# Nanobody side chains against a stress-induced protein

The target was a stress-induced protein, possibly a single domain of it.

Target sequence: MVGEQLETMDELLKLQAHLEKYQQIEMNEKDTCDKKELHFIRQEIYRTEVALKMLHEKFEEQTNSVIQSFATEKMISNLG

Starting nanobody, numbered sequentially along the chain: QVQLQESGGGLVQPGGSLRLSCAASGSIENLLFIGWYRQPPGKQREWVATIYGKDVKAYADSVKGRFAISRDNAKNTVYLQMNDLKPEDTAVYYCNAASGSDISWGQGTQVTVSS

The two are predicted to dock like this:
Amino acid sequence: MVGEQLETMDELLKLQAHLEKYQQIEMNEKDTCDKKELHFIRQEIYRTEVALKMLHEKFEEQTNSVIQSFATEKMISNLG
Amino acid sequence: QVQLQESGGGLVQPGGSLRLSCAASGSIENLLFIGWYRQPPGKQREWVATIYGKDVKAYADSVKGRFAISRDNAKNTVYLQMNDLKPEDTAVYYCNAASGSDISWGQGTQVTVSS
């Protein structure tokens, strides 16, 4: 559970960096690219944003599982 | 820079199945994403499916429920399983992959869905 959560966080960070790069490319080139290239860049930005939402949801689910396991362990430890 | 090669295209009847392969020249474990695009005859290239990181998958609405993307890290290969094929799926299929700032494209494989 914790190992999978850390893998997902690493994927989020890398994909976020990729999104920011594409956003910078789009900002810098929106007036100089041809229309087909600009459309491709904007579609990639959109799909990356959707993928980040999916990864974020996965991370939240993994985080909730870890929190519940930790809370259970603390409760058991306090009884013993 | 990763080099990519597609294979598995061919002629298939409507309702049939094909599995495309995208073989990479190196490890795919650390790629940001690997995806599939297609270019139908006389049309612009369109996105089909992408796998992000280990197992987060996204699909175009037109292929959801019929296509499945998967990866085999040991073979450095990504697959596109295409089921219930329709004539509108006819296209040249390309894979791409991102490694850091680099995006690589394959040369394409033809899929033809016809009676």

All structures and outcomes described here were computed, and none was measured in an experiment.

## Contacts from the three CDR loops

Taken together, the binder swaps L32I, D55R and V56I appeared to strongly disfavor predicted binding. In the starting design, which served as the reference, Leu32 lay against target Lys14, Leu15 and His18, Val56 against target Met54 and Leu55, and Asp55 formed a salt bridge with target Lys58. The variant had no reliable bound structure. Arginine might repel that lysine, but no swap could be blamed individually.

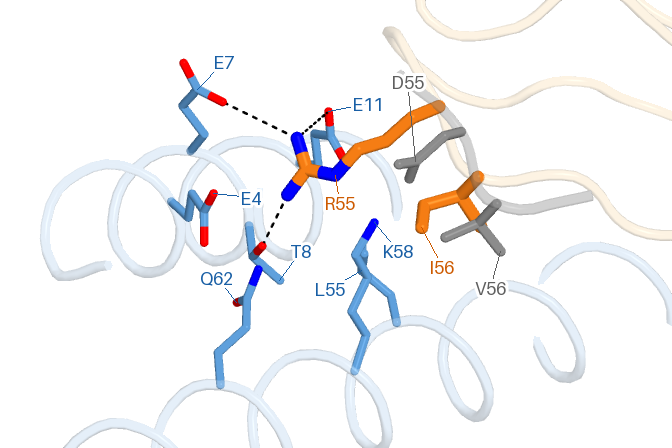
V56I and D55R near target Glu11, Leu55 and Lys58, with old side chains gray, new ones orange and target residues blue. The close-ups each come from a single predicted structure, whose polar contacts are dashed; a bond that most other predictions lack is treated as absent in the text.

The K57Q variant's predicted affinity for the target decreased. Lysine and glutamine both only grazed target Met54, and binder Ala58 gained contact with that residue. The contacts did not explain the decline.

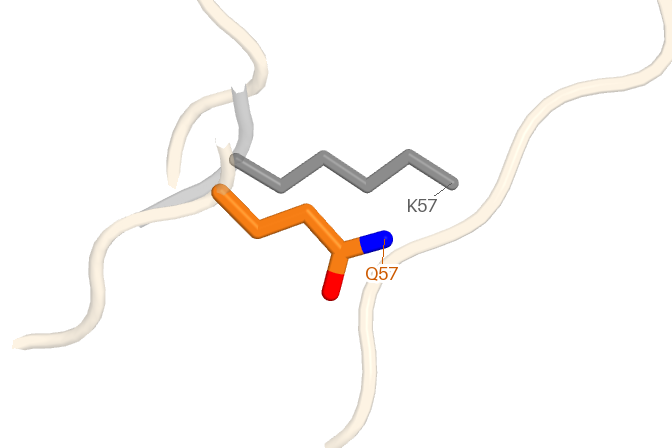
K57Q, with no target residue near enough to be drawn.

In this model, L32W, K54L and I103M appeared to leave the binder much worse at binding, and the complex could not be placed with confidence. Tryptophan may have crowded the site of binder Leu32, while leucine could not keep Lys54's salt bridge to target Glu7. The effect of replacing Ile103, which had rested on target Tyr22, could not be separated out.

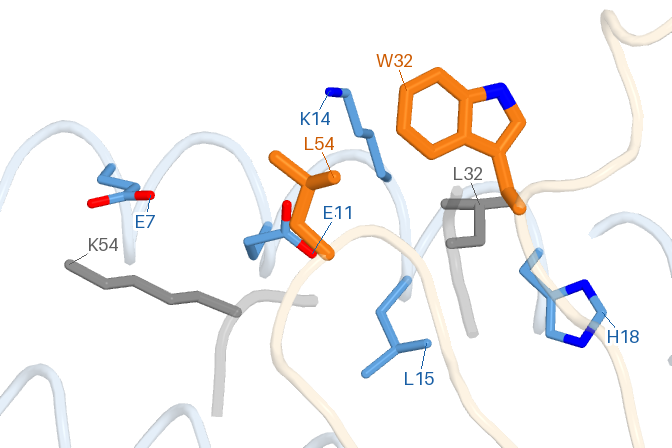
L32W and K54L beside target Glu7, Glu11, Lys14, Leu15 and His18.

Adding I103M alone was predicted to make binding tighter. This CDR3 side chain left target Tyr22 for Phe40 and Glu44, and the binder's framework residues Arg45 and Trp47 picked up target Gln43. Flexible, unbranched methionine probably reached a surface that isoleucine could not. It was therefore an unlikely culprit in the preceding variant, and this design became the reference.

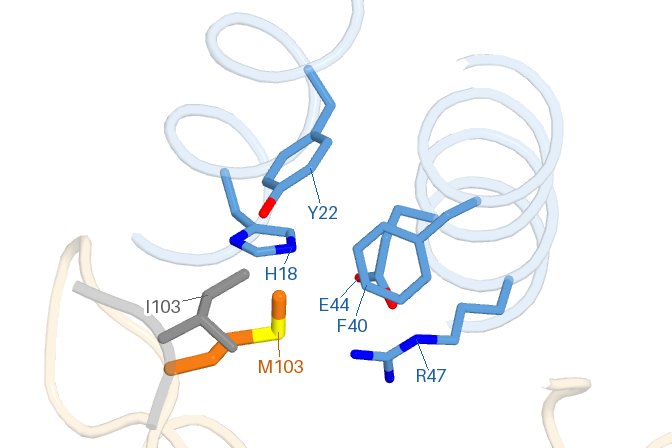
I103M among target Tyr22, Phe40, Glu44 and Arg47.

## CDR2 and the surface around target Leu15 and Arg47

The variant with G53F, K57Q and A98E behaved in the model as roughly the reference's equal and was not kept. Binder Gly53 had only skimmed target Glu11, whereas phenylalanine covered Glu11, Lys14 and Leu15. Binder Gln57 stayed peripheral, and Glu98 brushed target His18, Lys21 and Tyr22. The binder's Trp47 gained contacts while its Leu32 and Phe33 lost some, suggesting a trade.

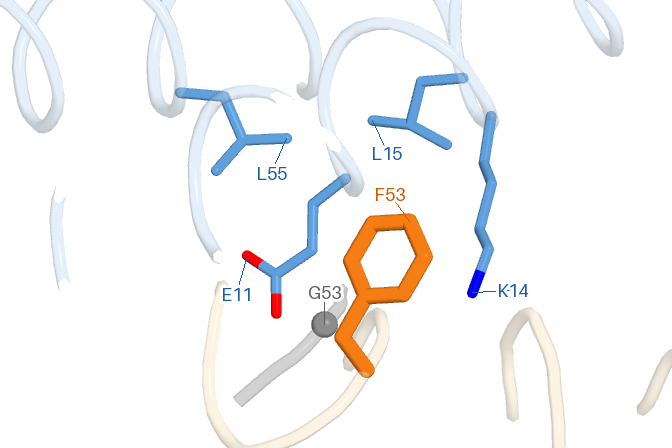
G53F facing target Glu11, Lys14, Leu15 and Leu55.

Checked in silico, T50S, G53F and A98E looked like an upgrade, and all three entered the reference. Binder Phe53 covered the same patch as before. Ser50 gave up threonine's hydrogen bond to target Arg47, and Glu98 sat near the like-charged target Glu44, neither an obvious benefit. The difference from the previous variant could have come from adding T50S, from omitting the unfavorable K57Q, or from both.

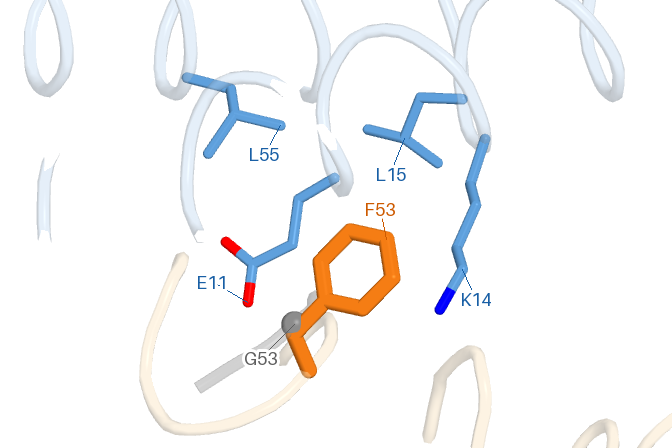
G53F alongside target Glu11, Lys14, Leu15 and Leu55.

As a pair, Y52F and S101G appeared to favor predicted binding, and both were carried forward. Binder Phe52 still lay against target Leu15, Arg47 and Ala51, without tyrosine's hydrogen bond to Arg47. That arginine also lost its bond to binder Tyr37 but gained bonds to binder Ser50 and Asn96. Gly101 merely grazed target Lys21, where serine had made no steady contact. The rearrangement around the arginine may have helped, though neither swap was isolated.

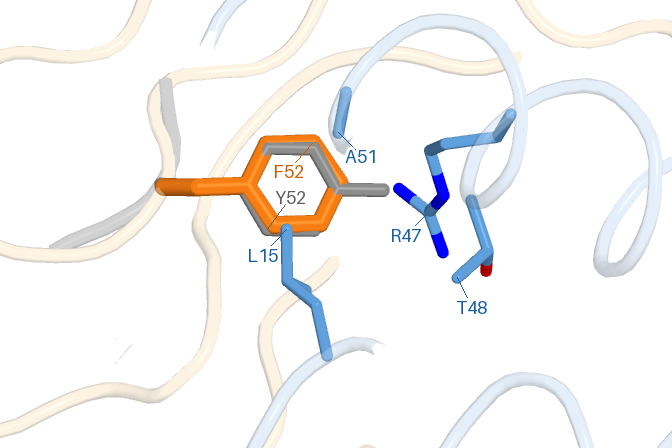
Y52F near target Leu15, Arg47, Thr48 and Ala51.

The S50E variant's computed affinity fell sharply. Binder Ser50's hydrogen bond to target Arg47 became a salt bridge, binder Glu98 formed one with the same arginine, and binder Tyr37 lost target Gln43. Opposite charges do not guarantee a gain: crowding acids together and stripping them of water can cost more than the pairing returns, and may have done so here.

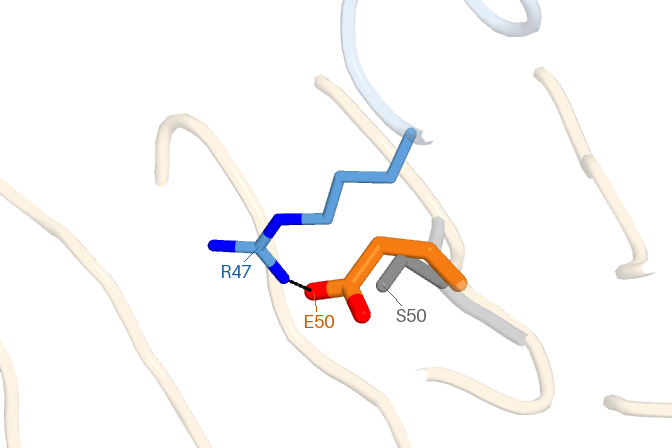
S50E next to target Arg47.

In this model, F53L appeared to leave the binder worse at binding. Leucine retained target Glu11 and Leu15 but no longer reached Lys14. New contacts from binder Tyr37 to target Arg47 and from binder Val56 to target Ala51 did not make up the difference. A flat aromatic ring may suit this patch better than a branched side chain.

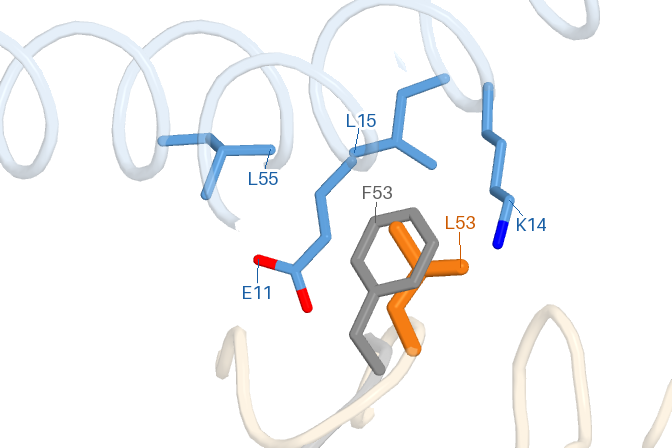
F53L with target Glu11, Lys14, Leu15 and Leu55.

Adding F52V was expected to make binding tighter. Valine kept target Leu15 and Ala51 while releasing Arg47. Meanwhile binder Leu32 regained target Leu15, and binder Phe33 reached target Leu15 and Thr48. The smaller side chain seemed to let CDR1 settle against the target, an example of a residue helping by making room for its neighbors. This variant became the reference.

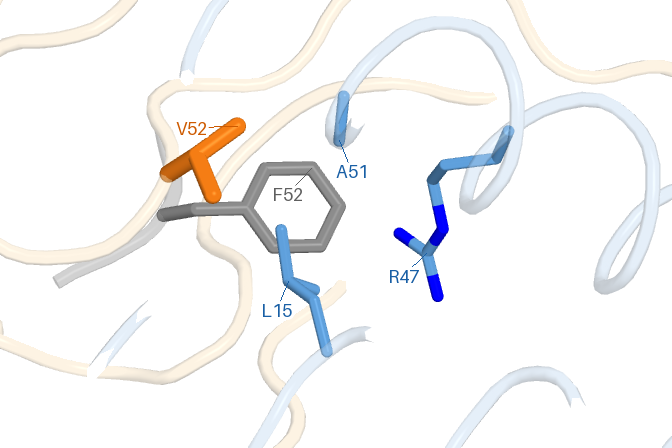
F52V beside target Leu15, Arg47 and Ala51.

## The flanks of the central patch

The variant carrying A58F and E98N behaved as a severely compromised binder in the prediction, with no dependable docked arrangement. In the reference, binder Ala58 sat against target Val50, and binder Glu98 now formed a salt bridge with target Arg47. A ring may have been too bulky for the first site, and asparagine removed the charge at the second. Either could have mattered.

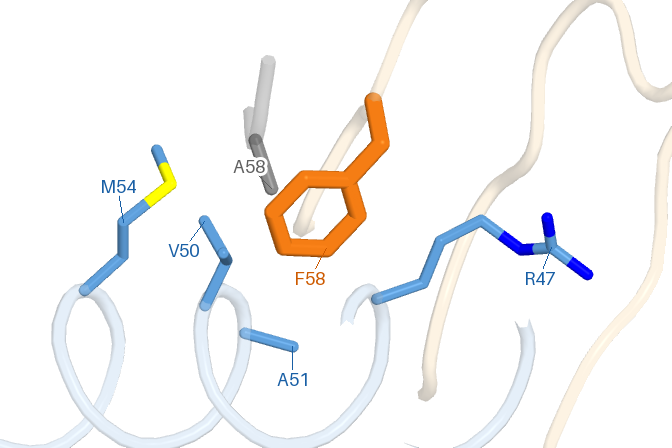
A58F near target Arg47, Val50, Ala51 and Met54.

Checked in silico, F53Y looked like a wash, so phenylalanine stayed. Binder Phe53 had touched target Glu11, Lys14, Leu15 and Leu55, while tyrosine kept only Glu11. Binder Leu32 and Phe33 also lost target Leu15. These losses did not account for the level outcome, and they cautioned against blaming leucine's earlier result on the Lys14 contact alone.

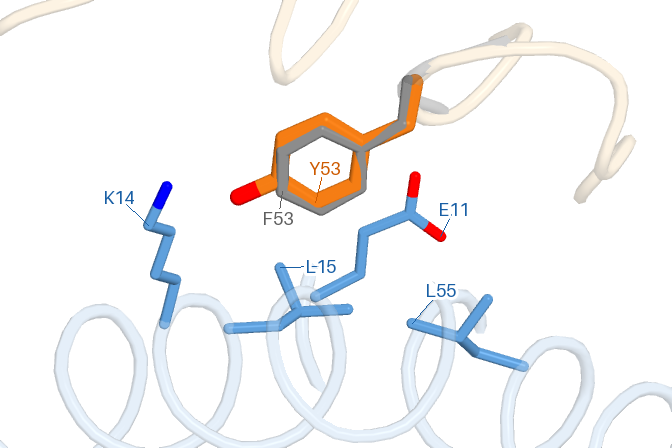
F53Y facing target Glu11, Lys14, Leu15 and Leu55.

Taken together, K57I, A58V and E98D appeared about neutral for predicted binding and were not adopted. Binder Ile57 remained at the fringe of target Met54, Val58 extended from target Val50 onto Ala51 and Met54, and Asp98 preserved the salt bridge to target Arg47. Binder Ser50 lost its bond to that arginine, and binder Phe33 lost target Thr48. Gains and losses may have cancelled.

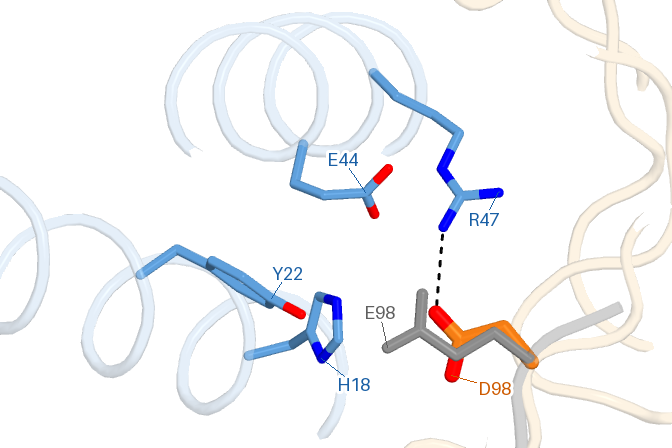
E98D among target His18, Tyr22, Glu44 and Arg47.

The N30R variant's predicted affinity was roughly maintained, and the reference stood. In CDR1, Asn30 had hardly reached target Glu11, whereas arginine formed a salt bridge with target Glu7. However, binder Leu32, Val52 and Phe53 all lost target Leu15. The new charge pair may have been offset by poorer hydrophobic packing.

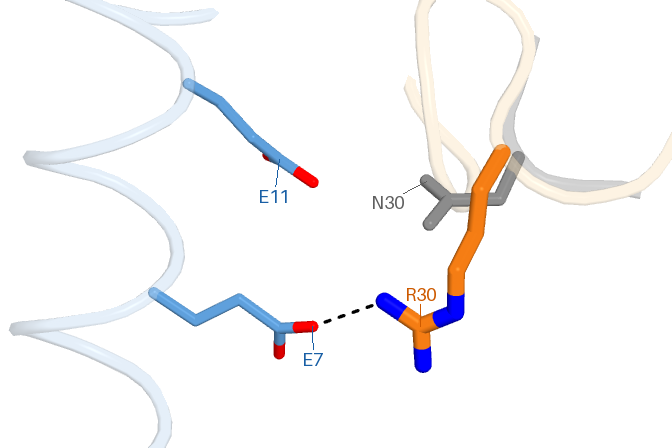
N30R with target Glu7 and Glu11.

## Binder position 33 and its neighbors

In this model, F33S and E98S appeared to leave the binder far worse at binding. Binder Phe33 had nestled among target Leu15, Arg47, Thr48 and Ala51, where serine offered only a hydrogen bond to Arg47. Binder Ser98 made no steady contact, so its salt bridge was gone, and binder Tyr37 also let go of the arginine. Both swaps plausibly contributed.

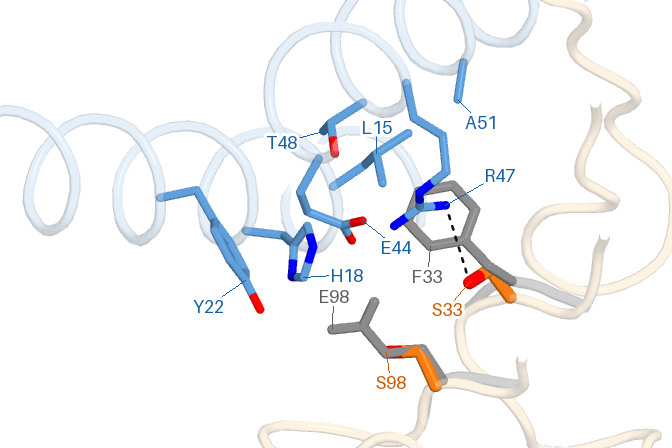
F33S and E98S near target Leu15, Glu44, Arg47, Thr48 and Ala51.

Adding S50M and A58P was predicted to make binding weaker. Binder Met50 leaned on target Arg47 in place of serine's hydrogen bond, and Pro58 spread from target Val50 onto Ala51 and Met54. Binder Phe33 shifted to target His18, away from Leu15, Thr48 and Ala51. As with glutamate, a long side chain at position 50 may have fitted poorly, although proline's rigid backbone could also have been responsible.

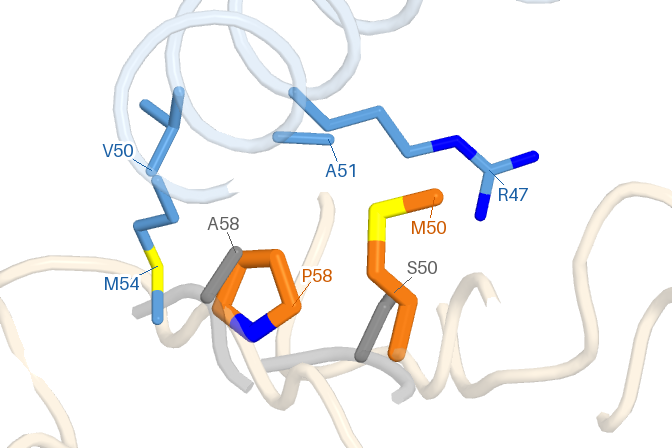
A58P and S50M beside target Arg47, Val50, Ala51 and Met54.

Variant F33Y behaved as a badly compromised binder in the model, which found no convincing way to seat it. The swap added only a hydroxyl to the ring that had lain among target Leu15, Arg47, Thr48 and Ala51. That site probably lacked either the room or a hydrogen-bonding partner for it. The same change had been tolerated at binder position 53, so how conservative a swap is depends on its surroundings.

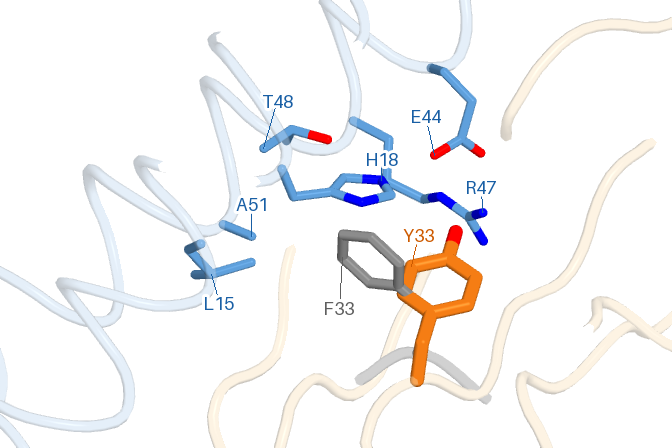
F33Y laid onto the earlier design's pose, with target Leu15, His18, Arg47, Thr48 and Ala51.

Checked in silico, L32F, F33P and Y59R looked like a major downgrade. Binder Phe32 made no lasting contact where leucine had touched target Leu15 and His18, and Pro33 retained only target Arg47. Binder Arg59, like the tyrosine before it, just skimmed target Val50. Binder Tyr37 and Ser50 lost their hydrogen bonds to the arginine as well. Disrupted CDR1 packing was the likeliest explanation, though the swaps were not separated.

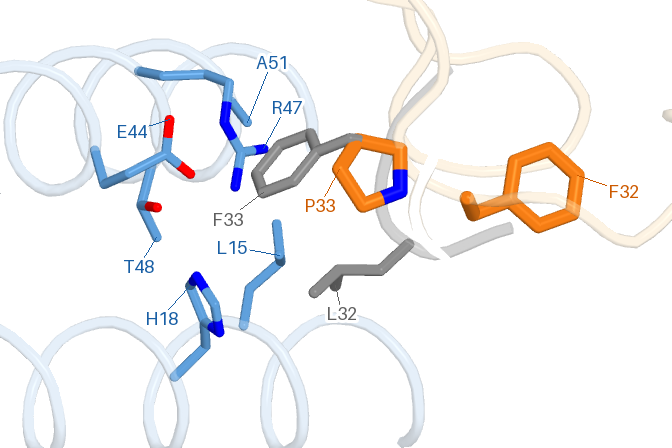
F33P and L32F near target Leu15, His18, Arg47, Thr48 and Ala51.

In combination, F33G, S50E and F53D appeared to strongly disfavor predicted binding. Binder Gly33 left the ring's site empty, and Glu50 again paired with target Arg47. Binder Asp53 bonded to target Thr8 and Lys58, but it abandoned Lys14 and Leu15 and sat near the like-charged Glu11. The new polar contacts apparently could not replace the hydrophobic ones, although S50E had been very unfavorable even alone.

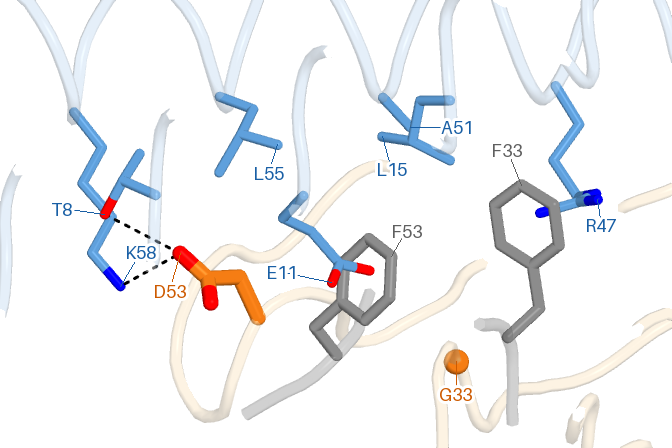
F53D and F33G with target Thr8, Glu11, Leu15, Arg47 and Lys58.

## The whole interface

The best design overall was the reference established by F52V. It differed from the start by T50S, Y52V, G53F, A98E, S101G and I103M, had a confidently modelled interface, and was predicted to bind far better.

Final sequence: QVQLQESGGGLVQPGGSLRLSCAASGSIENLLFIGWYRQPPGKQREWVASIVFKDVKAYADSVKGRFAISRDNAKNTVYLQMNDLKPEDTAVYYCNAESGGDMSWGQGTQVTVSS

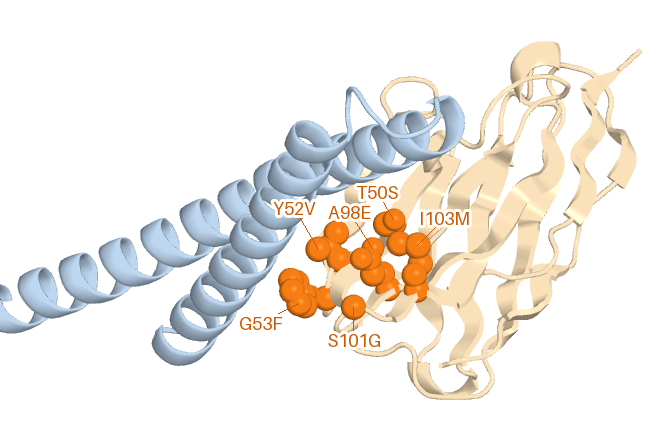
The final complex, with the target pale blue, the binder pale orange and side chains that differ from the start as orange spheres.

## What this target wants from a binder

The predictions favored close hydrophobic packing on the helical surface around target Leu15 and Ala51. That meant phenylalanine at binder position 33, a compact valine at 52 and an aromatic ring at 53. Binder Leu32 and Val56 flanked this patch, though neither was varied alone.

Around target Arg47, they favored a small polar residue at binder position 50, with hydrogen bonds from binder Tyr37 and Asn96 and an acid at 98, whose individual value remained uncertain. Methionine at binder position 103 joined framework Tyr37 and Trp105 on target Phe40, while framework Trp47 covered target Tyr46 and Val50. At the edge, binder Lys54 and Asp55 matched the charges of target Glu7 and Lys58.

The predictions argued against tyrosine at binder position 33, glutamate at 50, leucine at 53 and glutamine at 57. Less certainly, because these came with other swaps, they disfavored losing the ring at 33 and adding large aromatics at 32 or 58. Above all, they did not favor new salt bridges that came at the expense of the existing packing.